The target is a C-type cytochrome from Pseudomonadota, a member of a family of heme-bearing electron carriers. The site addressed by the binder, an antibody Fv, consists mostly of loops, with helical segments alongside them.

Target sequence: MKTLHLLAVCAALVLPASDARGEDAAAGEARYAETCINCHGKAGKGMASFPSIVGRDADYIADRLMQYRAREMVGPNSAIMMSWAEKLSDEEIANLAAYISATFQ

Starting design: VH: QVQLVQSGAEVKKPGASVKVSCKASGYTFTDYLINWVRQATGQGLEWMGWIFLLSGTTGYAQKFQGRVTMTRNTSISTAYMELSSLRSEDTAVYYCARPLDVPHPFTLDYWGQGTTVTVSS VL: QSVLTQPPSVSAAPGQKVTISCSGSSSNIGEYYVSWYQQLPGTAPKLLIYDDNKRPSGIPDRFSGSKSGTSATLGITGLQTGDEADYYCGTPDLSVDFPLVFGGGTKLTVL

All structures and effects on binding described here are computed, and none is measured. Residues are numbered sequentially along each chain, without an antibody numbering scheme. On the target, the site takes in the loop from I37 to F50, loop residues P76 and N77, and helical residues A33 to T35, A79, I80, S83 and W84. Each trial modifies the baseline, the best design up to that point, and is compared with it.

## Trial 1

Together, heavy-chain P103->E, light-chain D51->I and light-chain D97->I are predicted to diminish binding sharply. In the baseline, heavy-chain P103 rests against target T35, light-chain D51 grazes target E34 and N38, and light-chain D97 contacts target A48 and hydrogen-bonds to its backbone. The variant cannot be placed reliably on the target, so its contacts are unknown, and no single substitution can be blamed.

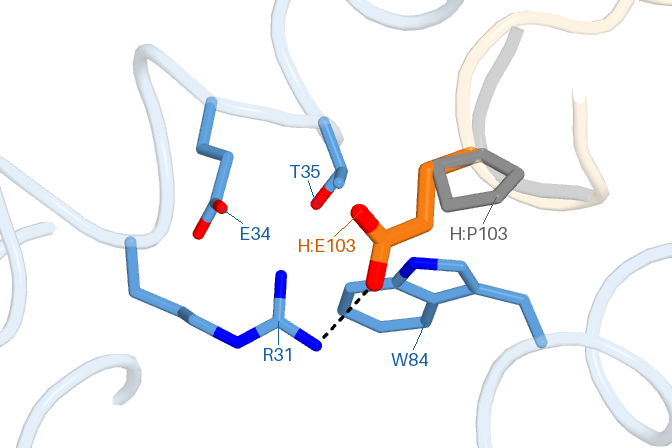
Heavy-chain P103->E with target R31, E34, T35 and W84, showing the old side chain in gray, the new one in orange and target residues in blue. Dashes in these pictures mark polar contacts in a single prediction; the text counts only contacts that most of the models share.

## Trial 2

Heavy-chain W50->M is predicted to destabilize the complex. The tryptophan, in CDR-H2, lies against target I80. No dependable model of the methionine variant emerges, but a narrow, flexible side chain is plausibly a poor replacement for a broad ring over this hydrophobic residue.

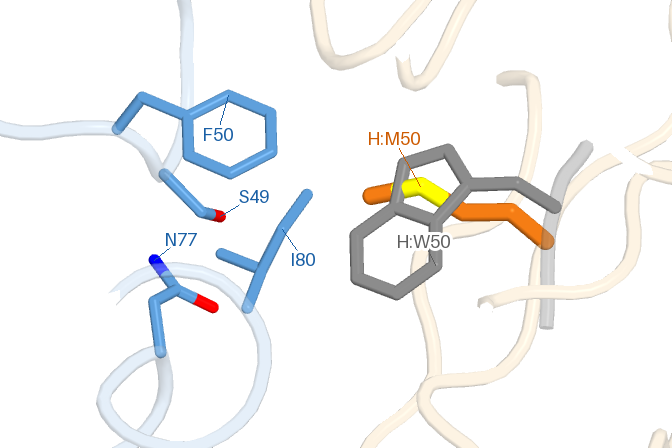
Heavy-chain W50->M with target S49, F50, N77 and I80.

## Trial 3

With light-chain D97->L, predicted binding is reduced. The aspartate, in CDR-L3, touches target A48 and hydrogen-bonds to its backbone, whereas the leucine variant's placement is uncertain. A bulky nonpolar side chain may be ill suited to this position beside the target's polar main chain.

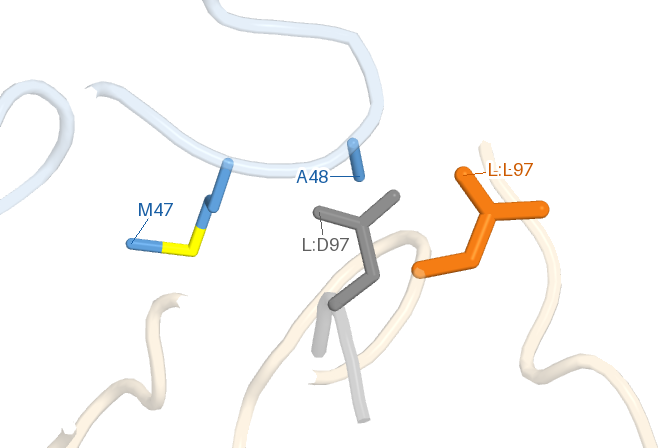
Light-chain D97->L with target M47 and A48, the variant superimposed on the earlier design's pose.

## Trial 4

Heavy-chain V102->I, heavy-chain P103->F and light-chain P99->V leave predicted binding essentially unchanged. In CDR-H3, the isoleucine only brushes target S83 and W84, where valine sits firmly against W84. The phenylalanine keeps the contact with target T35, reaches W84 and adds a backbone hydrogen bond to N38.

Light-chain V99 meets target M47 as the proline does, and heavy-chain F106 joins it there, but light-chain D97 loses its hold on target A48. Gains and losses appear to cancel, and the starting design remains the baseline.

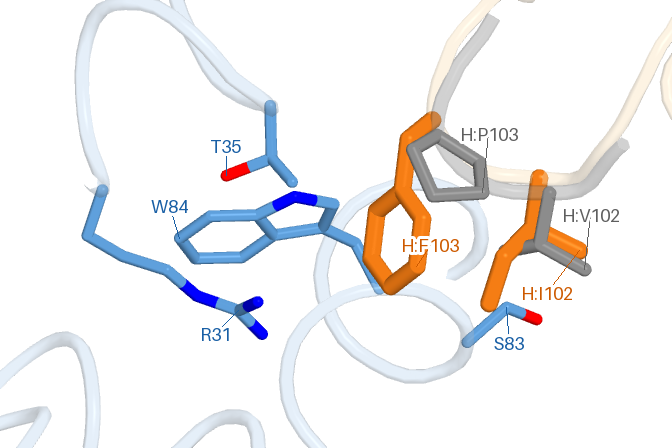
Heavy-chain P103->F and V102->I with target R31, T35, S83 and W84.

## Trial 5

The combination of heavy-chain T57->Q, light-chain E31->W and light-chain Y32->M is predicted to destabilize the complex severely. Heavy-chain T57 only skims target P76 and N77, but the CDR-L1 residues are closely engaged. Light-chain E31 lies against target G41 and K42 and hydrogen-bonds to the backbone of K42 and A43. Light-chain Y32 covers target G41 and M47 and bonds to the G46 backbone.

Disruption of this fit is a likely cause, although the variant yields no trustworthy structure and the substitutions are not tested separately.

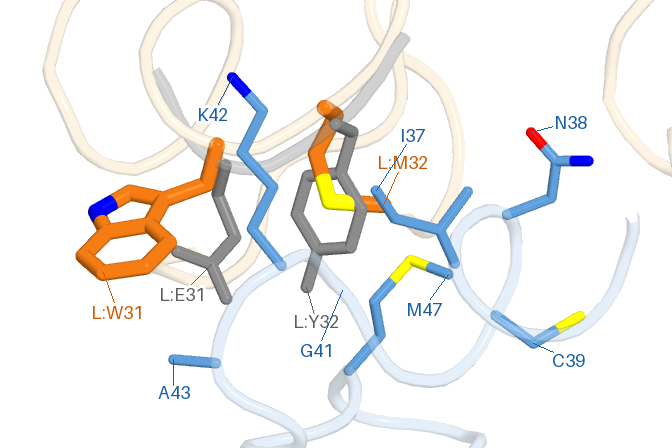
Light-chain E31->W and Y32->M with target I37, N38, C39, G41, K42, A43 and M47.

## Trial 6

Heavy-chain L33->F, light-chain Y32->F and light-chain L94->N are jointly predicted to boost binding, and all three enter the baseline. In CDR-H1, phenylalanine settles against target I80, which leucine scarcely reaches. Light-chain F32 still covers target G41 and M47 but, lacking a hydroxyl, gives up the bond to the G46 backbone. Light-chain N94, in CDR-L3, now bonds to that backbone, keeping leucine's contact with target M47 but not with K45.

Elsewhere, heavy-chain F106 gains target M47 and light-chain F98 gains target S49, while light-chain E31 and D97 lose bonds to the backbones of target K42 and A48, respectively. Fuller coverage of I80 and a new partner for G46 could explain the result, but the credit belongs to the set.

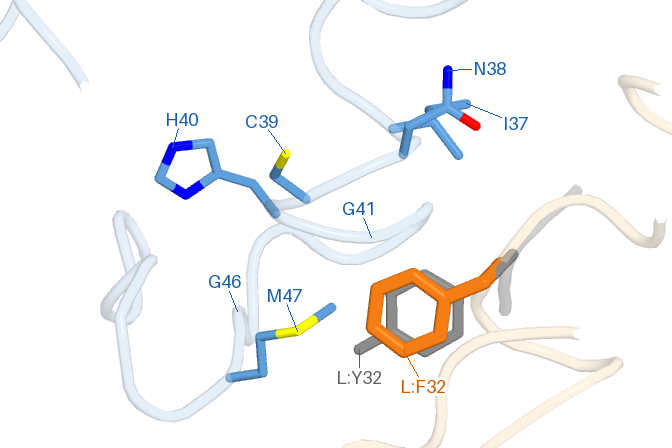
Light-chain Y32->F with target I37 to G41, G46 and M47.

## Trial 7

After heavy-chain F33->M, heavy-chain F52->P and light-chain E31->D, predicted binding is reduced. The methionine makes no lasting contact in place of the ring on target I80, and the proline, in CDR-H2, keeps target I80 but loses A79. The shorter aspartate still bonds to the backbone of target K42 and A43.

In addition, light-chain N94 loses its bond to target G46, and light-chain K67 approaches the similarly charged target K42. Removing aromatic rings from the patch around I80 is a plausible cause, though this trial does not isolate it.

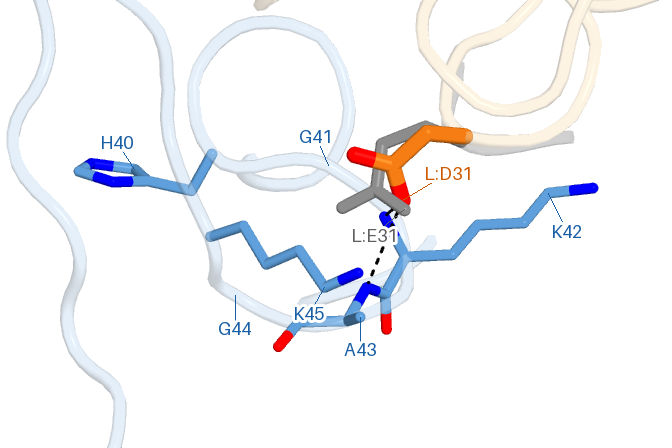
Light-chain E31->D with target H40 to K45.

## Trial 8

Light-chain F98->E is predicted to stabilize the complex and is carried forward. The phenylalanine, in CDR-L3, lies across target A48, S49 and F50, whereas the glutamate in this model only grazes M47, so its own contacts do not explain the gain. The benefit may come through its neighbors: light-chain D97 regains a bond to the target A48 backbone and light-chain P99 meets target M47, although heavy-chain F106 loses contact with that methionine.

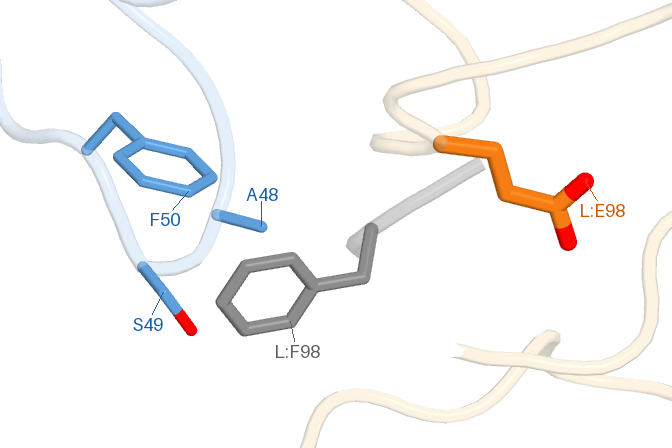
Light-chain F98->E with target A48, S49 and F50.

## Trial 9

Heavy-chain L54->K makes no appreciable difference to predicted binding and is not retained. Leucine brushes target R71, and lysine brushes target S83. This CDR-H2 position seems too peripheral for the change from nonpolar to charged to matter.

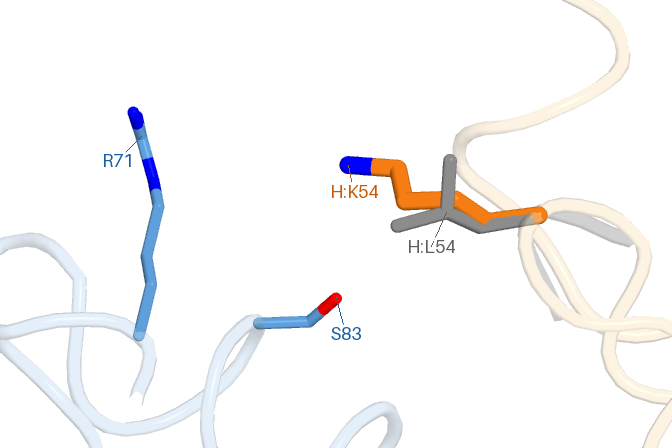
Heavy-chain L54->K with target R71 and S83.

## Trial 10

With light-chain P99->M, predicted binding is about the same, and the baseline stands. Methionine extends the proline's contact with target M47 to A48 and S49. Heavy-chain H104 gains a hydrogen bond to target N38, and heavy-chain F106 returns to target M47. However, light-chain D97 loses its packing and hydrogen bonding with target A48, which may offset the additions.

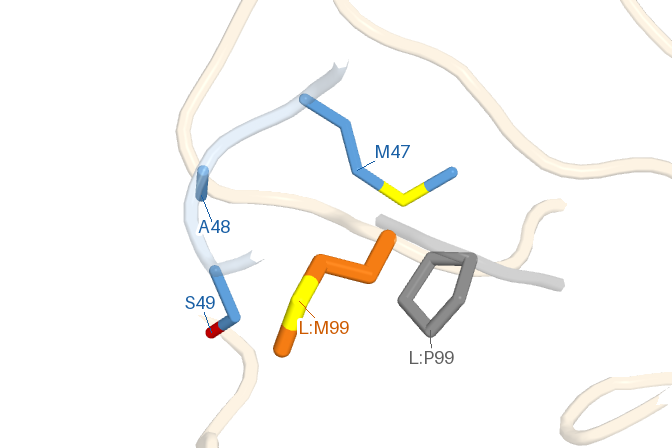
Light-chain P99->M with target M47, A48 and S49.

## Trial 11

Light-chain G30->K leaves predicted binding effectively unchanged and is not kept. Both glycine and lysine make only glancing contact with target K42 from this CDR-L1 position. Light-chain K67 moves near the same target lysine, but the pairing of positive charges carries no evident net cost.

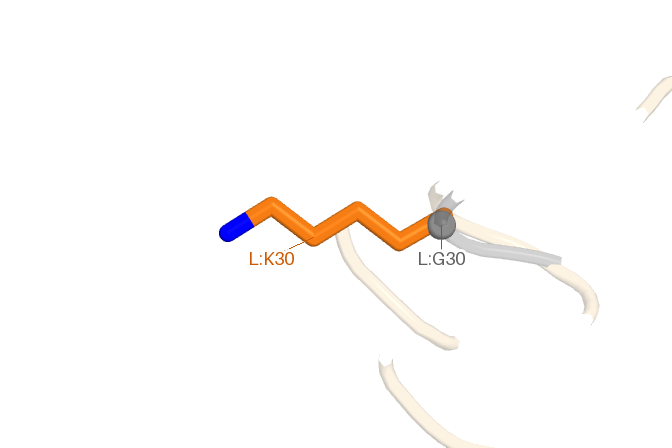
Light-chain G30->K, with no target residue near enough to be drawn.

## Trial 12

Light-chain P99->G is predicted to boost binding and joins the baseline. Proline rests on target M47, while glycine has no persistent contact with the target. Around it, heavy-chain H104 hydrogen-bonds to target N38, light-chain F32 packs against that asparagine, and heavy-chain F106 reaches target M47.

Lost in exchange are the backbone bond from heavy-chain P103 to target N38, the contact of light-chain P92 with target M47, and a bond from light-chain D97 to the target A48 backbone. Since neither the valine- nor the methionine-containing variant improves the prediction, glycine's small size or flexibility may let the surrounding loops settle more favorably.

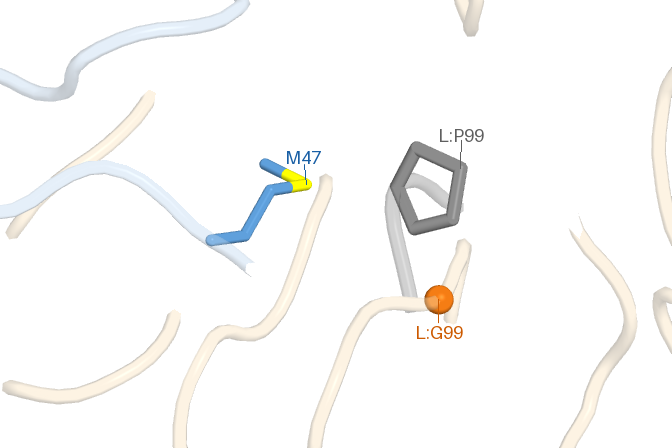
Light-chain P99->G with target M47.

## Trial 13

Heavy-chain T57->S, heavy-chain P103->V and light-chain E98->I are predicted to diminish binding greatly. Serine skims target P76 and N77 as threonine does. Valine preserves the proline's contacts with target T35 and W84 and adds a backbone bond to N38.

The clearest change is at light-chain E98, which in the current baseline lies against target M47 and S49 and hydrogen-bonds to both the side chain and backbone of S49. Isoleucine cannot supply such side-chain bonds and holds no stable contact. Light-chain Y33 and D51 also disengage from target N38, while light-chain P92 regains target M47. The lost polar interactions probably contribute, although the other substitutions may share responsibility.

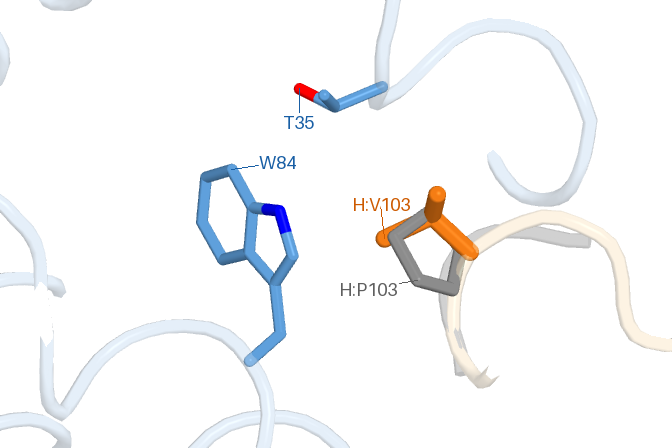
Heavy-chain P103->V with target T35 and W84.

## Trial 14

Heavy-chain F33->N is predicted to destabilize the complex. Phenylalanine presses against target I80, but the small, polar asparagine finds no consistent partner. The effect spreads: heavy-chain W50 loses target S49 and I80, and heavy-chain F52 loses target A79. New contacts from heavy-chain V102 to target W84 and heavy-chain H104 to target N38 do not compensate. The phenylalanine therefore appears both to cover I80 and to support the neighboring rings.

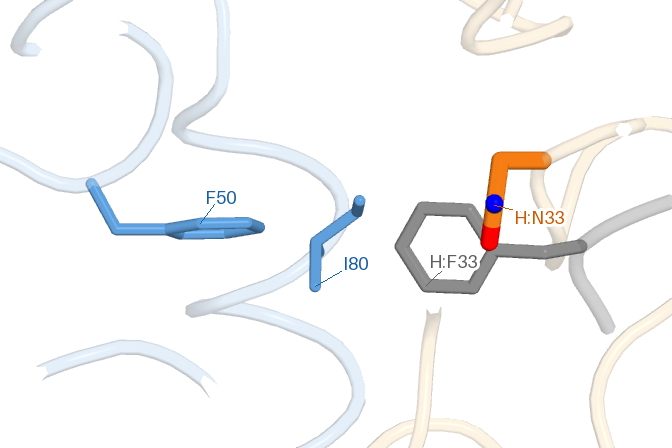
Heavy-chain F33->N with target F50 and I80.

## Trial 15

For light-chain D97->S, predicted binding is roughly unchanged, so the baseline is kept. Aspartate contacts target A48 and shares a backbone-to-backbone hydrogen bond with it. Serine keeps no regular contact, and light-chain E98 loses its packing with target M47. The A48 interaction thus seems dispensable here, suggesting that the earlier leucine penalty reflects nonpolar bulk, though the baselines differ.

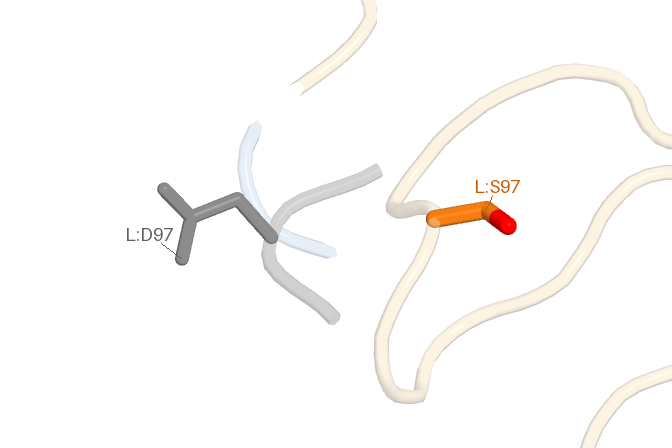
Light-chain D97->S, with the old binder superimposed on the new pose and no target residue near enough to be drawn.

## The resulting design

The best design overall is the variant from trial 12: VH: QVQLVQSGAEVKKPGASVKVSCKASGYTFTDYFINWVRQATGQGLEWMGWIFLLSGTTGYAQKFQGRVTMTRNTSISTAYMELSSLRSEDTAVYYCARPLDVPHPFTLDYWGQGTTVTVSS VL: QSVLTQPPSVSAAPGQKVTISCSGSSSNIGEFYVSWYQQLPGTAPKLLIYDDNKRPSGIPDRFSGSKSGTSATLGITGLQTGDEADYYCGTPDNSVDEGLVFGGGTKLTVL

It carries heavy-chain L33->F and light-chain Y32->F, L94->N, F98->E and P99->G. Its predicted binding is much improved over that of the starting design, and its interface is modelled with moderate confidence.

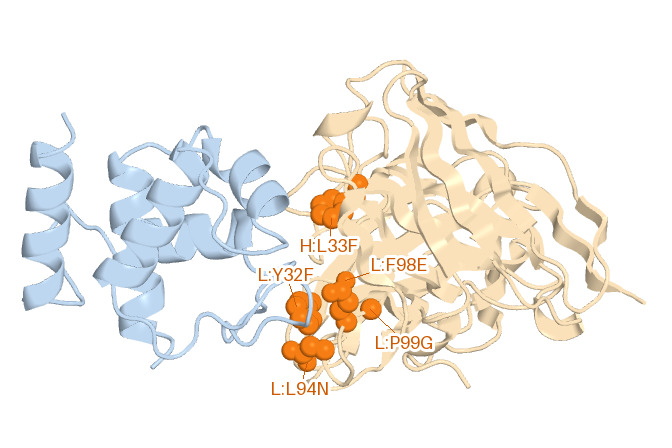
The whole final complex, with the target in pale blue, the binder in pale orange and side chains that differ from the start as orange spheres.

The predictions favor an aromatic cluster of heavy-chain F33, W50 and F52 around target I80, with single substitutions supporting the first two. Beside it, heavy-chain P103, P105 and F106 provide nonpolar cover for target T35, W84, C39, F50 and M47.

Along the long target loop, the models favor hydrogen-bonding partners: light-chain E31 for the backbone of target K42 and A43, light-chain N94 for the target G46 backbone, and light-chain E98 for target S49. Heavy-chain H104 and light-chain D51 bond to target N38, which the rings of light-chain F32 and Y33 also contact. Several of these roles rest on modelled contacts or grouped substitutions alone. Glycine is preferred at light-chain 99, while lysine at heavy-chain 54 or light-chain 30 and serine at light-chain 97 are tolerated without benefit.

The predictions argue against replacing the rings around target I80 with smaller or polar side chains, against bulky hydrophobic residues at light-chain 97 and 98, and, less certainly, against giving up the acidic and aromatic pair at light-chain 31 and 32.